# Minibinder mutations against a teleost bulb-type lectin domain

Target, a bulb-type lectin domain-containing protein from teleost fish: MSRNSLFRCQELRKGDYLVSNNGNFKAIFQGDGNFVIYTWKPVWASDTDKSDAIRLCMQDDCNLVMYNKDGTARWHTNTHQSDCTSCSLYLTDEGVLVVTKDREEIWNSTQNKGMK

Starting binder, a helical miniprotein of 68 residues: DYDENMSEEEMLAFIMEVRENYPLSEADEQELLNIFFEVLVLYVLSPEEQKEAKRRQIRLIYALIERN

Backbone model:
């Protein structure tokens, strides 16, 4: 069974993805550095194509960050929090990416495309 | 005729053509979507692995067409 979640200190590498539990949506960290939610067509993107980002990291501060090989941040959700016990990224069955802190939603993809 | 030398773009177009032109059951539509998703990430495989995957995917798509 494919996974719909990325937990703290885990990352996606190019070609890695999340898939919704119902199988209808897939979020792919693409070889071009873009992070894109698909169904039969793209329905959301971070707009980070042509970047040198190689890792998409769900951090223990609940920020979701893309880094290049030198450790330079190229994109993030701007969701840094203090006093995090748990942080996760998950893809809903409605095709929405959600970042949570301690089981509470702090960001979702319908609000914005993140920050470069 | 479609074969393992098709580009990713050509594979995606073939899948969309099938989706649009055949009356798929819900289960068969989900199977076709799963194949669509696999094609989107073929580039992470070696060239030989990509050809093997495309052969399997094309076979599955034709079987899906046959039963609908």
């Amino acid at each position: 069974m494919s996974r719909n979640s990325l937990f703290r200190c885990q990352e996606l590498r190019k070609g890695d993805y999340l898939v919704s539990n119902n199988g209808n949506f897939k979020a792919i960290f693409q070889g071009d550095g873009n992070f894109v939610i698909y169904t039969w067509k793209p329905v959301w993107a971070s707009d980070t194509d042509k970047s040198d980002a190689i890792r998409l990291c769900m951090q223990d501060d609940c920020n979701l960050v893309m880094y290049n090989k030198d450790g330079t941040a190229r994109w993030h959700t701007n969701t840094h929090q203090s006093d995090c016990t748990s942080c996760s990224l998950y893809l809903t069955d409605e095709g929405v990416l959600v970042v949570t802190k301690d089981r509470e939603e702090i960001w979702n993809s319908t609000q914005n495309k993140g920050m470069k | 005729d479609y074969d393992e030398n098709m580009s990713e773009e050509e594979m995606l177009a073939f899948i969309m053509e099938v989706r649009e032109n055949y009356p798929l059951s819900e289960a068969d539509e989900q199977e076709l979507l799963n194949i669509f998703f696999e094609v989107l990430v073929l580039y992470v495989l070696s060239p030989e692995e990509q050809k093997e995957a495309k052969r399997r995917q094309i076979r599955l798509i034709y079987a899906l067409i046959e039963r609908n």

The site on the target comprised strand residues Gly15, Tyr17, Lys26, Ile28, Gln30 and Tyr38, with loop residues Lys14, Asn22 to Phe25, Gly31, Asp32 and Thr39 to Lys41. The starting binder met it mainly through helix 2, while Met16 and Arg19 of helix 1 lay against target Trp40.

All structures and outcomes here were computed, not measured, with each effect obtained by comparing how predicted interfaces scored. Each design was made from the best one so far, called the baseline, and compared with it. Mutations always refer to the binder.

## The middle of helix 2

Leu32Gly + Leu33Met ranked worse than the starting binder. Both helix 2 leucines had packed on target Trp40, with Leu33 also reaching target Asn24, and the mutant could not be placed with confidence. Glycine removes a hydrophobic side chain and tends to loosen helices, a plausible cause, though its effect was not separated from that of the methionine.

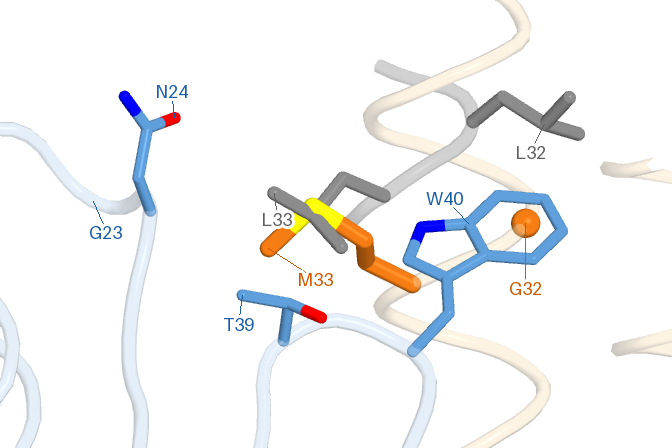
Leu32Gly + Leu33Met near target Asn24 and Trp40, with old side chains in gray, new ones in orange and target residues in blue. Each close-up shows one of several predicted models, with close polar atoms joined by dashes; the text counts only contacts that most of the models share.

Phe36Ile + Phe37Trp + Leu40Met came out far behind in the prediction. Along helix 2, Phe36 had rested on target Trp40, and Leu40 on target Ile28 and Tyr38. Phe37 had packed against target Asn24, Phe25, Lys26, Tyr38 and Thr39, with a backbone hydrogen bond to Lys26. No reliable pose remained, suggesting that staying hydrophobic was not enough when the shapes changed.

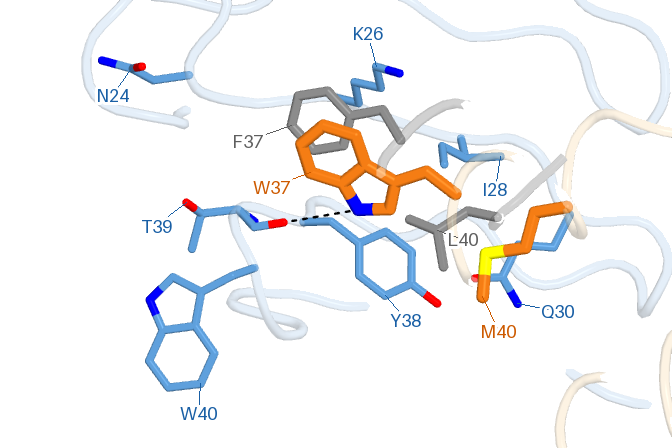
Phe37Trp and Leu40Met with target Lys26, Ile28, Tyr38 and Trp40.

With Leu32Gln + Phe37Arg + Val41Arg, predicted binding was much weaker. Nonpolar contacts, including that of binder Val41 with target Ile28, were handed to polar or charged side chains, and the binder's position became uncertain. Such groups are costly to bury, and an arginine at 37 might also have been repelled by target Lys26.

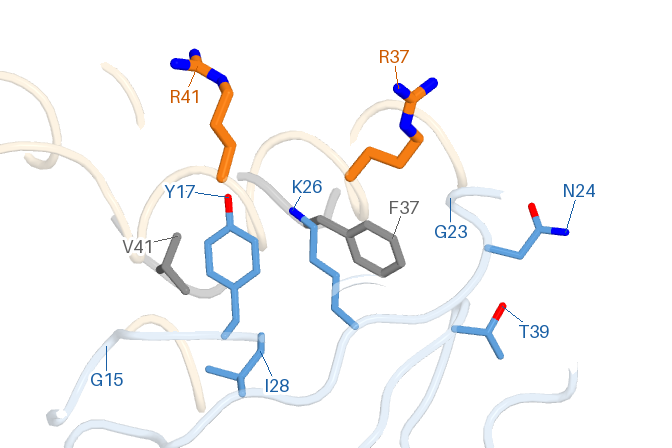
Phe37Arg and Val41Arg with target Tyr17, Lys26 and Ile28.

Phe36Ile alone was far inferior by the score. The packing of Phe36 on target Trp40 gave way to an unresolved binding mode. Isoleucine is branched near the backbone and lacks a flat face, so it probably fitted the tryptophan poorly. This mutation could by itself have accounted for the earlier loss in the design that included it.

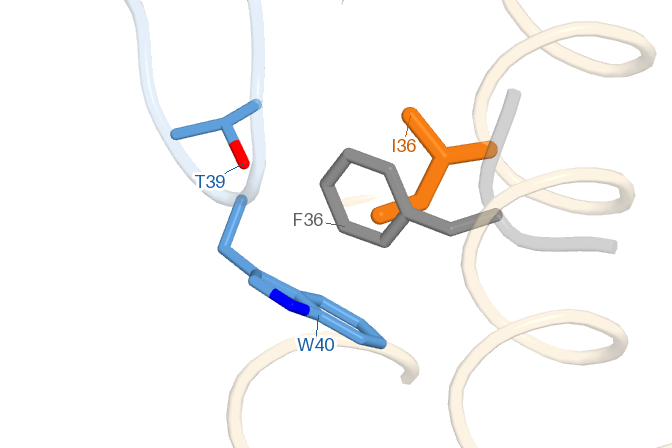
Phe36Ile beside target Thr39 and Trp40.

Leu32Trp + Phe37Glu underperformed by a wide margin in silico. It put a bulky ring where Leu32 had met target Trp40, and a carboxylate in the broad contact patch of Phe37. Glutamate might in principle pair with target Lys26, but no dependable complex emerged. Crowding, lost packing or both could have been responsible.

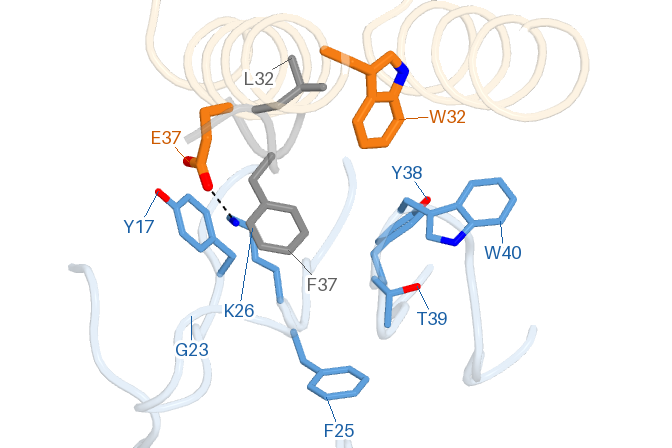
Leu32Trp + Phe37Glu with target Phe25, Lys26, Tyr38 and Trp40.

Asn34Thr + Phe37Arg + Val44Phe ranked far worse, without a trustworthy pose. On helix 2, Asn34 had only grazed target Gly23, and Val44 had brushed target Lys14 and Gly15. Losing the much more extensive contacts of Phe37 was the likeliest cause, although the other mutations may have contributed.

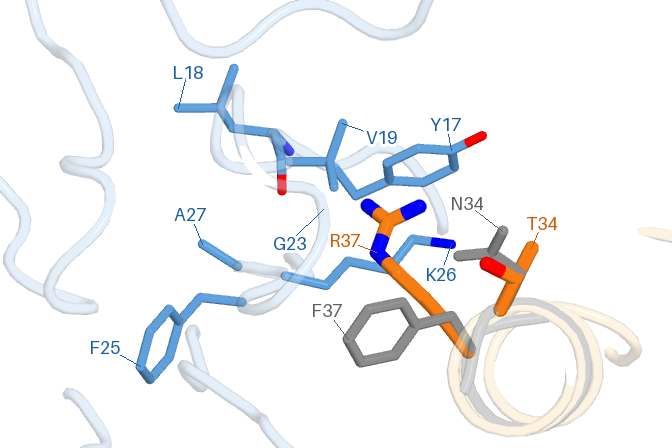
Phe37Arg and Asn34Thr, laid onto the baseline pose, near target Gly23, Phe25 and Lys26.

Phe36His came out ahead in the prediction and became the baseline. Like the phenylalanine, His36 packed on target Trp40, but it also hydrogen-bonded to that residue's backbone. Set beside the isoleucine result, this suggested that the position suited a flat ring, and better still one with a polar nitrogen able to engage the target's main chain.

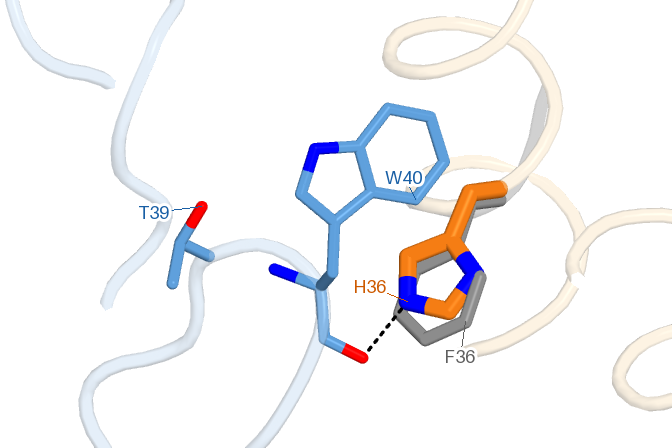
Phe36His beside target Thr39 and Trp40.

For Phe37Tyr, predicted binding was far weaker than for the new baseline. Adding just a hydroxyl to the ring that had lain against target Phe25, Lys26, Tyr38 and Thr39 left the model unsure where the binder sat. The spot presumably offered too little room, or no partner for a buried polar group.

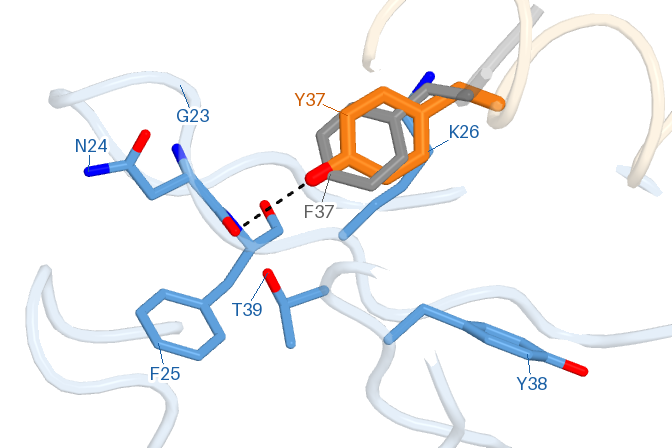
Phe37Tyr with target Asn24, Phe25, Lys26, Tyr38 and Thr39.

## The flanks of the contact face

Ile15Thr + Gln30Arg + Val41Leu outperformed the baseline in silico, and all three mutations were carried forward. On helix 2, Gln30 had hydrogen-bonded to the backbone of target Gly23. Arg30 kept that bond, packed on Gly23, and added bonds to the target's Asn22 backbone and to Asn24. Leu41 covered target Tyr17 and Ile28, as Val41 had in the baseline, while position 15 on helix 1 still only skimmed target Trp40. Arginine's reach and hydrogen-bond donors suit a loop with exposed carbonyls, making it the most visible explanation, but it was not tested alone.

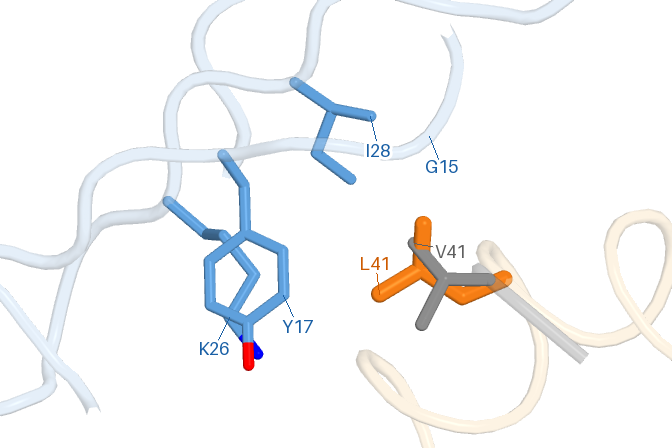
Val41Leu with target Gly15, Tyr17, Lys26 and Ile28.

Glu17Arg + Glu38Asp was superior by the score and took over as the baseline. Neither position 17 on helix 1 nor position 38 on helix 2 held a steady contact with the target, before or after. The contacts therefore did not explain the gain.

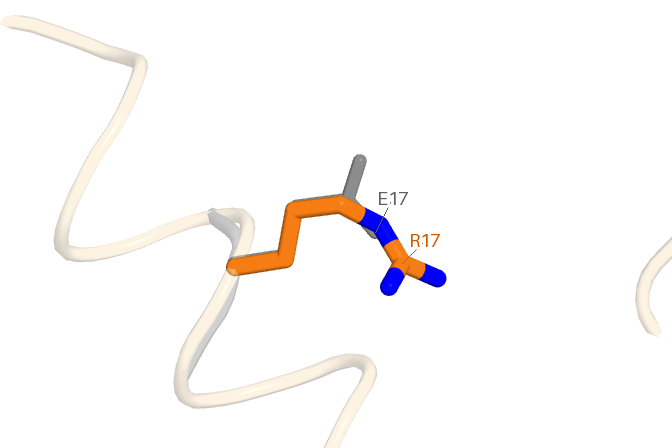
Glu17Arg, with no target residue close enough to be drawn.

## Target Ile28, Tyr38 and the Gly23 loop

Leu40Glu fell far behind in the prediction and was not kept. The helix 2 leucine had packed on target Ile28 and Tyr38, whereas the glutamate design found no convincing placement. A carboxylate against these largely nonpolar side chains would probably shed water with little in return.

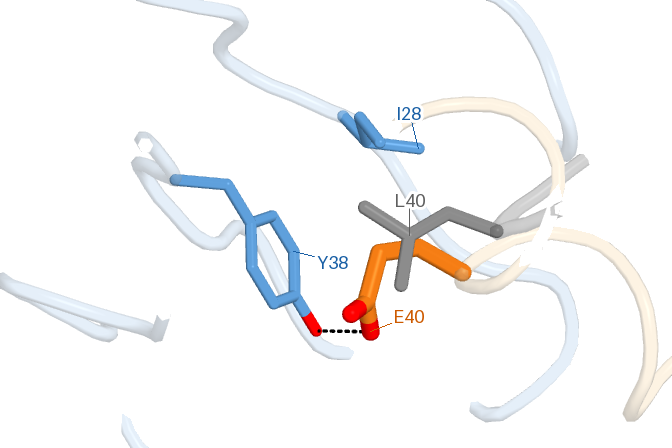
Leu40Glu facing target Ile28 and Tyr38.

Arg19Leu + Arg30Lys + Phe37Met ranked much worse. Here the contacts could still be read. Leu19 on helix 1 packed on target Trp40, as the arginine had. Lys30 retained the bond to the target's Asn22 backbone but lost Gly23 and Asn24, and Met37 kept target Phe25 and Lys26 but lost Tyr38 and Thr39. Binder Asp38 gained a salt bridge with target Lys26, which evidently did not compensate. Lysine and methionine seemed to cover only part of what the broad guanidinium and phenyl groups had reached.

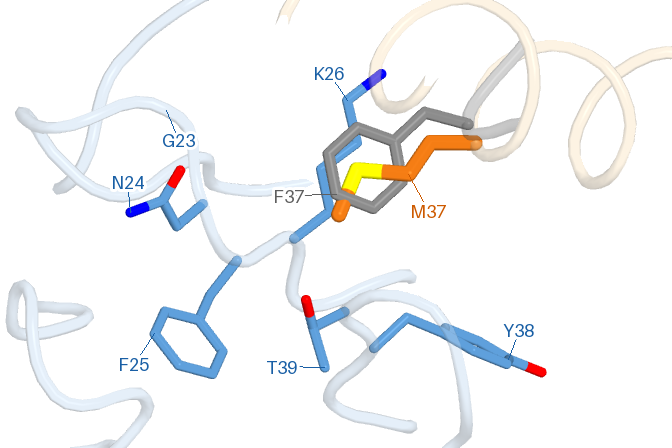
Phe37Met with target Phe25, Lys26, Tyr38 and Thr39.

Arg30His + Leu32Tyr + Leu33Tyr was greatly inferior by the score, and its docking was uncertain. Histidine was probably too short to reproduce the bonds from Arg30 to target Asn22, Gly23 and Asn24. The tyrosines may also have crowded target Trp40, where the helix 2 leucines had fitted. These effects could not be told apart.

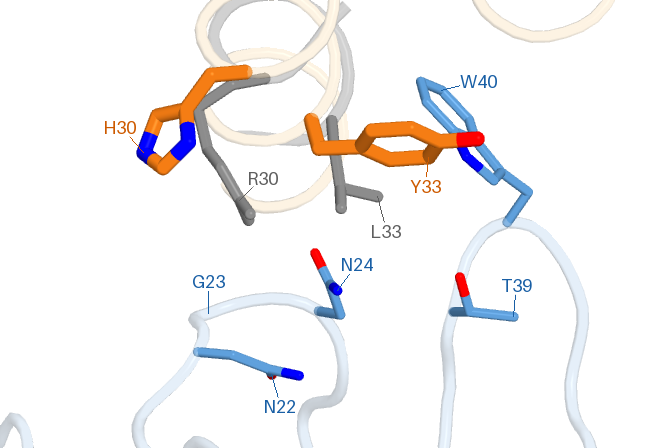
Leu33Tyr and Arg30His, laid onto the baseline pose, near target Asn22, Gly23, Asn24 and Trp40.

## Outlying positions and the surroundings of target Trp40

Ser7Thr + Tyr62Arg ranked about level with the baseline, which stayed in place. Position 7 lay in a loop and position 62 on helix 3. Neither made lasting contact with the target in either design, consistent with the neutral result.

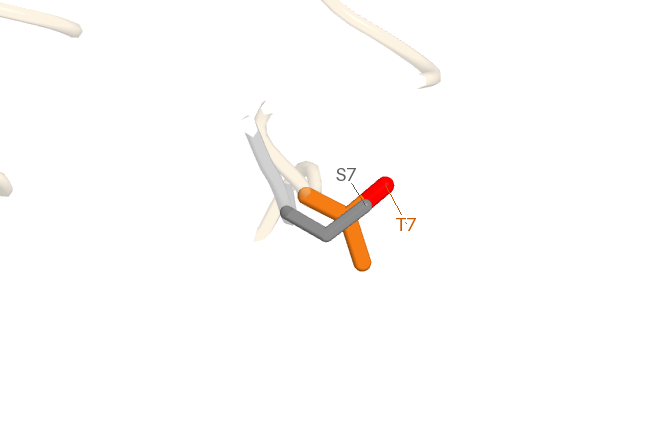
Ser7Thr, with no target residue within drawing range.

Predicted binding was much weaker for Thr15Met + Arg19Phe + His36Met. All three positions had bordered target Trp40: Thr15 lightly and Arg19 more closely from helix 1, and His36 from helix 2. The mutant had no well-defined pose. Methionine offers neither the ring nor the polar nitrogen of histidine, which fitted the earlier results at 36, though added bulk on helix 1 could also have mattered.

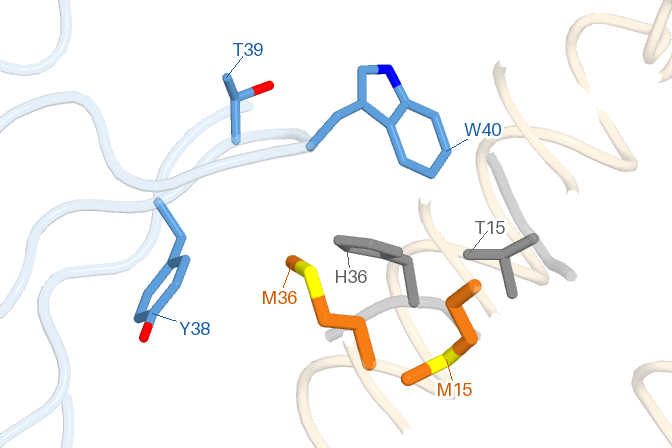
His36Met and Thr15Met near target Tyr38, Thr39 and Trp40.

## Toward target Gly15 and Gly31

Leu32Tyr + Leu40Met + Tyr43Phe underperformed heavily in silico, leaving no credible placement. Late in helix 2, baseline Tyr43 had packed on target Gln30 and Gly31 and hydrogen-bonded to the target backbone at Gly15 and Gly31. Phenylalanine lacks the hydroxyl for such bonds. However, the leucines on target Trp40, Ile28 and Tyr38 were replaced too, and both substitutions had appeared in earlier losing designs, so the cause remained open.

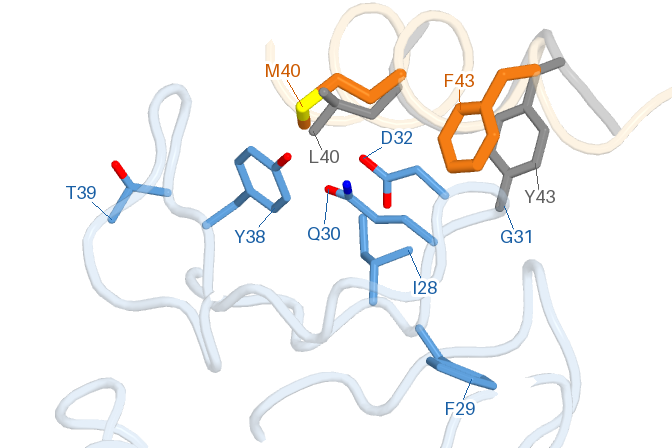
Tyr43Phe and Leu40Met with target Ile28, Gln30, Gly31 and Tyr38.

Asp3Asn + Tyr43Asp + Leu45Met ranked better and became the baseline. Loop positions 3 and 45 had no persistent target contact before or after. Asp43 kept a hydrogen bond to the backbone of target Gly31 but gave up the tyrosine's packing and its bond to target Gly15. Meanwhile, binder Leu41 and Val44 gained packing on Gly15. A smaller polar residue at 43 may have let the helix settle closer, though no mutation here was isolated.

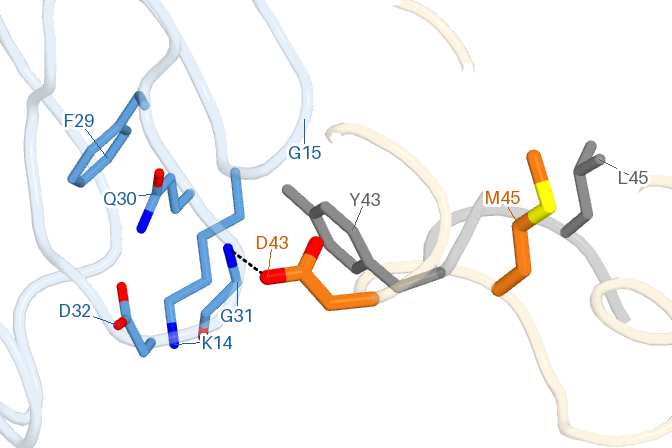
Tyr43Asp and Leu45Met with target Lys14, Gly15, Gln30 and Gly31.

## The resulting interface

That design was the best overall, ranking far better than the start, with a confidently predicted interface. It carried Asp3Asn + Ile15Thr + Glu17Arg + Gln30Arg + Phe36His + Glu38Asp + Val41Leu + Tyr43Asp + Leu45Met. Binder Met16 now packed on target Lys41.

Best binder sequence: DYNENMSEEEMLAFTMRVRENYPLSEADERELLNIHFDVLLLDVMSPEEQKEAKRRQIRLIYALIERN

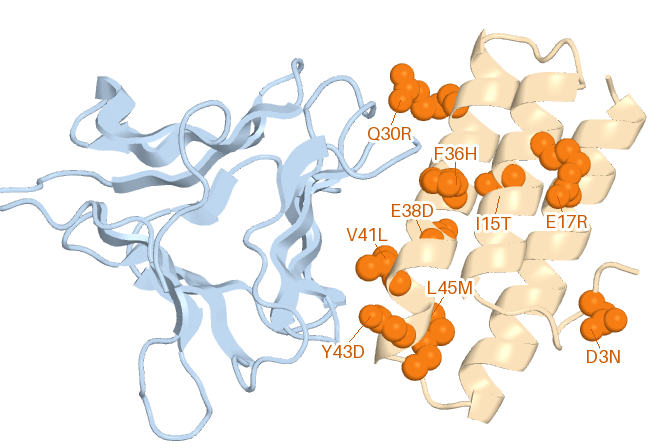
The whole final complex, with the target in pale blue, the binder in pale orange and side chains that differ from the start as orange spheres.

## What the predictions favored for this target

The predictions favored a helix with a closely fitted nonpolar center. Binder Phe37 lay against target Phe25, Lys26, Tyr38 and Thr39, and every design replacing it ranked far worse, even with tyrosine as the only change. Leucine at 40 suited target Ile28 and Tyr38, while leucine at 41 covered target Gly15, Tyr17 and Ile28.

Around target Trp40, the preferred arrangement was histidine at 36, packing and bonding to the backbone, supported by Arg19, Leu32 and Leu33. Designs replacing those supporting residues all lost ground, although always with several mutations at once.

At the edges, the best design used polar side chains to reach the target's backbone: arginine at 30 for the Asn22 to Asn24 loop, and aspartate at 43 for Gly31. Both arrived alongside other mutations, so their individual value was less certain.

The predictions argued most clearly against isoleucine at 36, an added hydroxyl at 37 and a negative charge at 40. More tentatively, they disfavored charges at 37, glycine or bulky rings at 32, and shorter or less versatile hydrogen-bond donors in place of Arg30.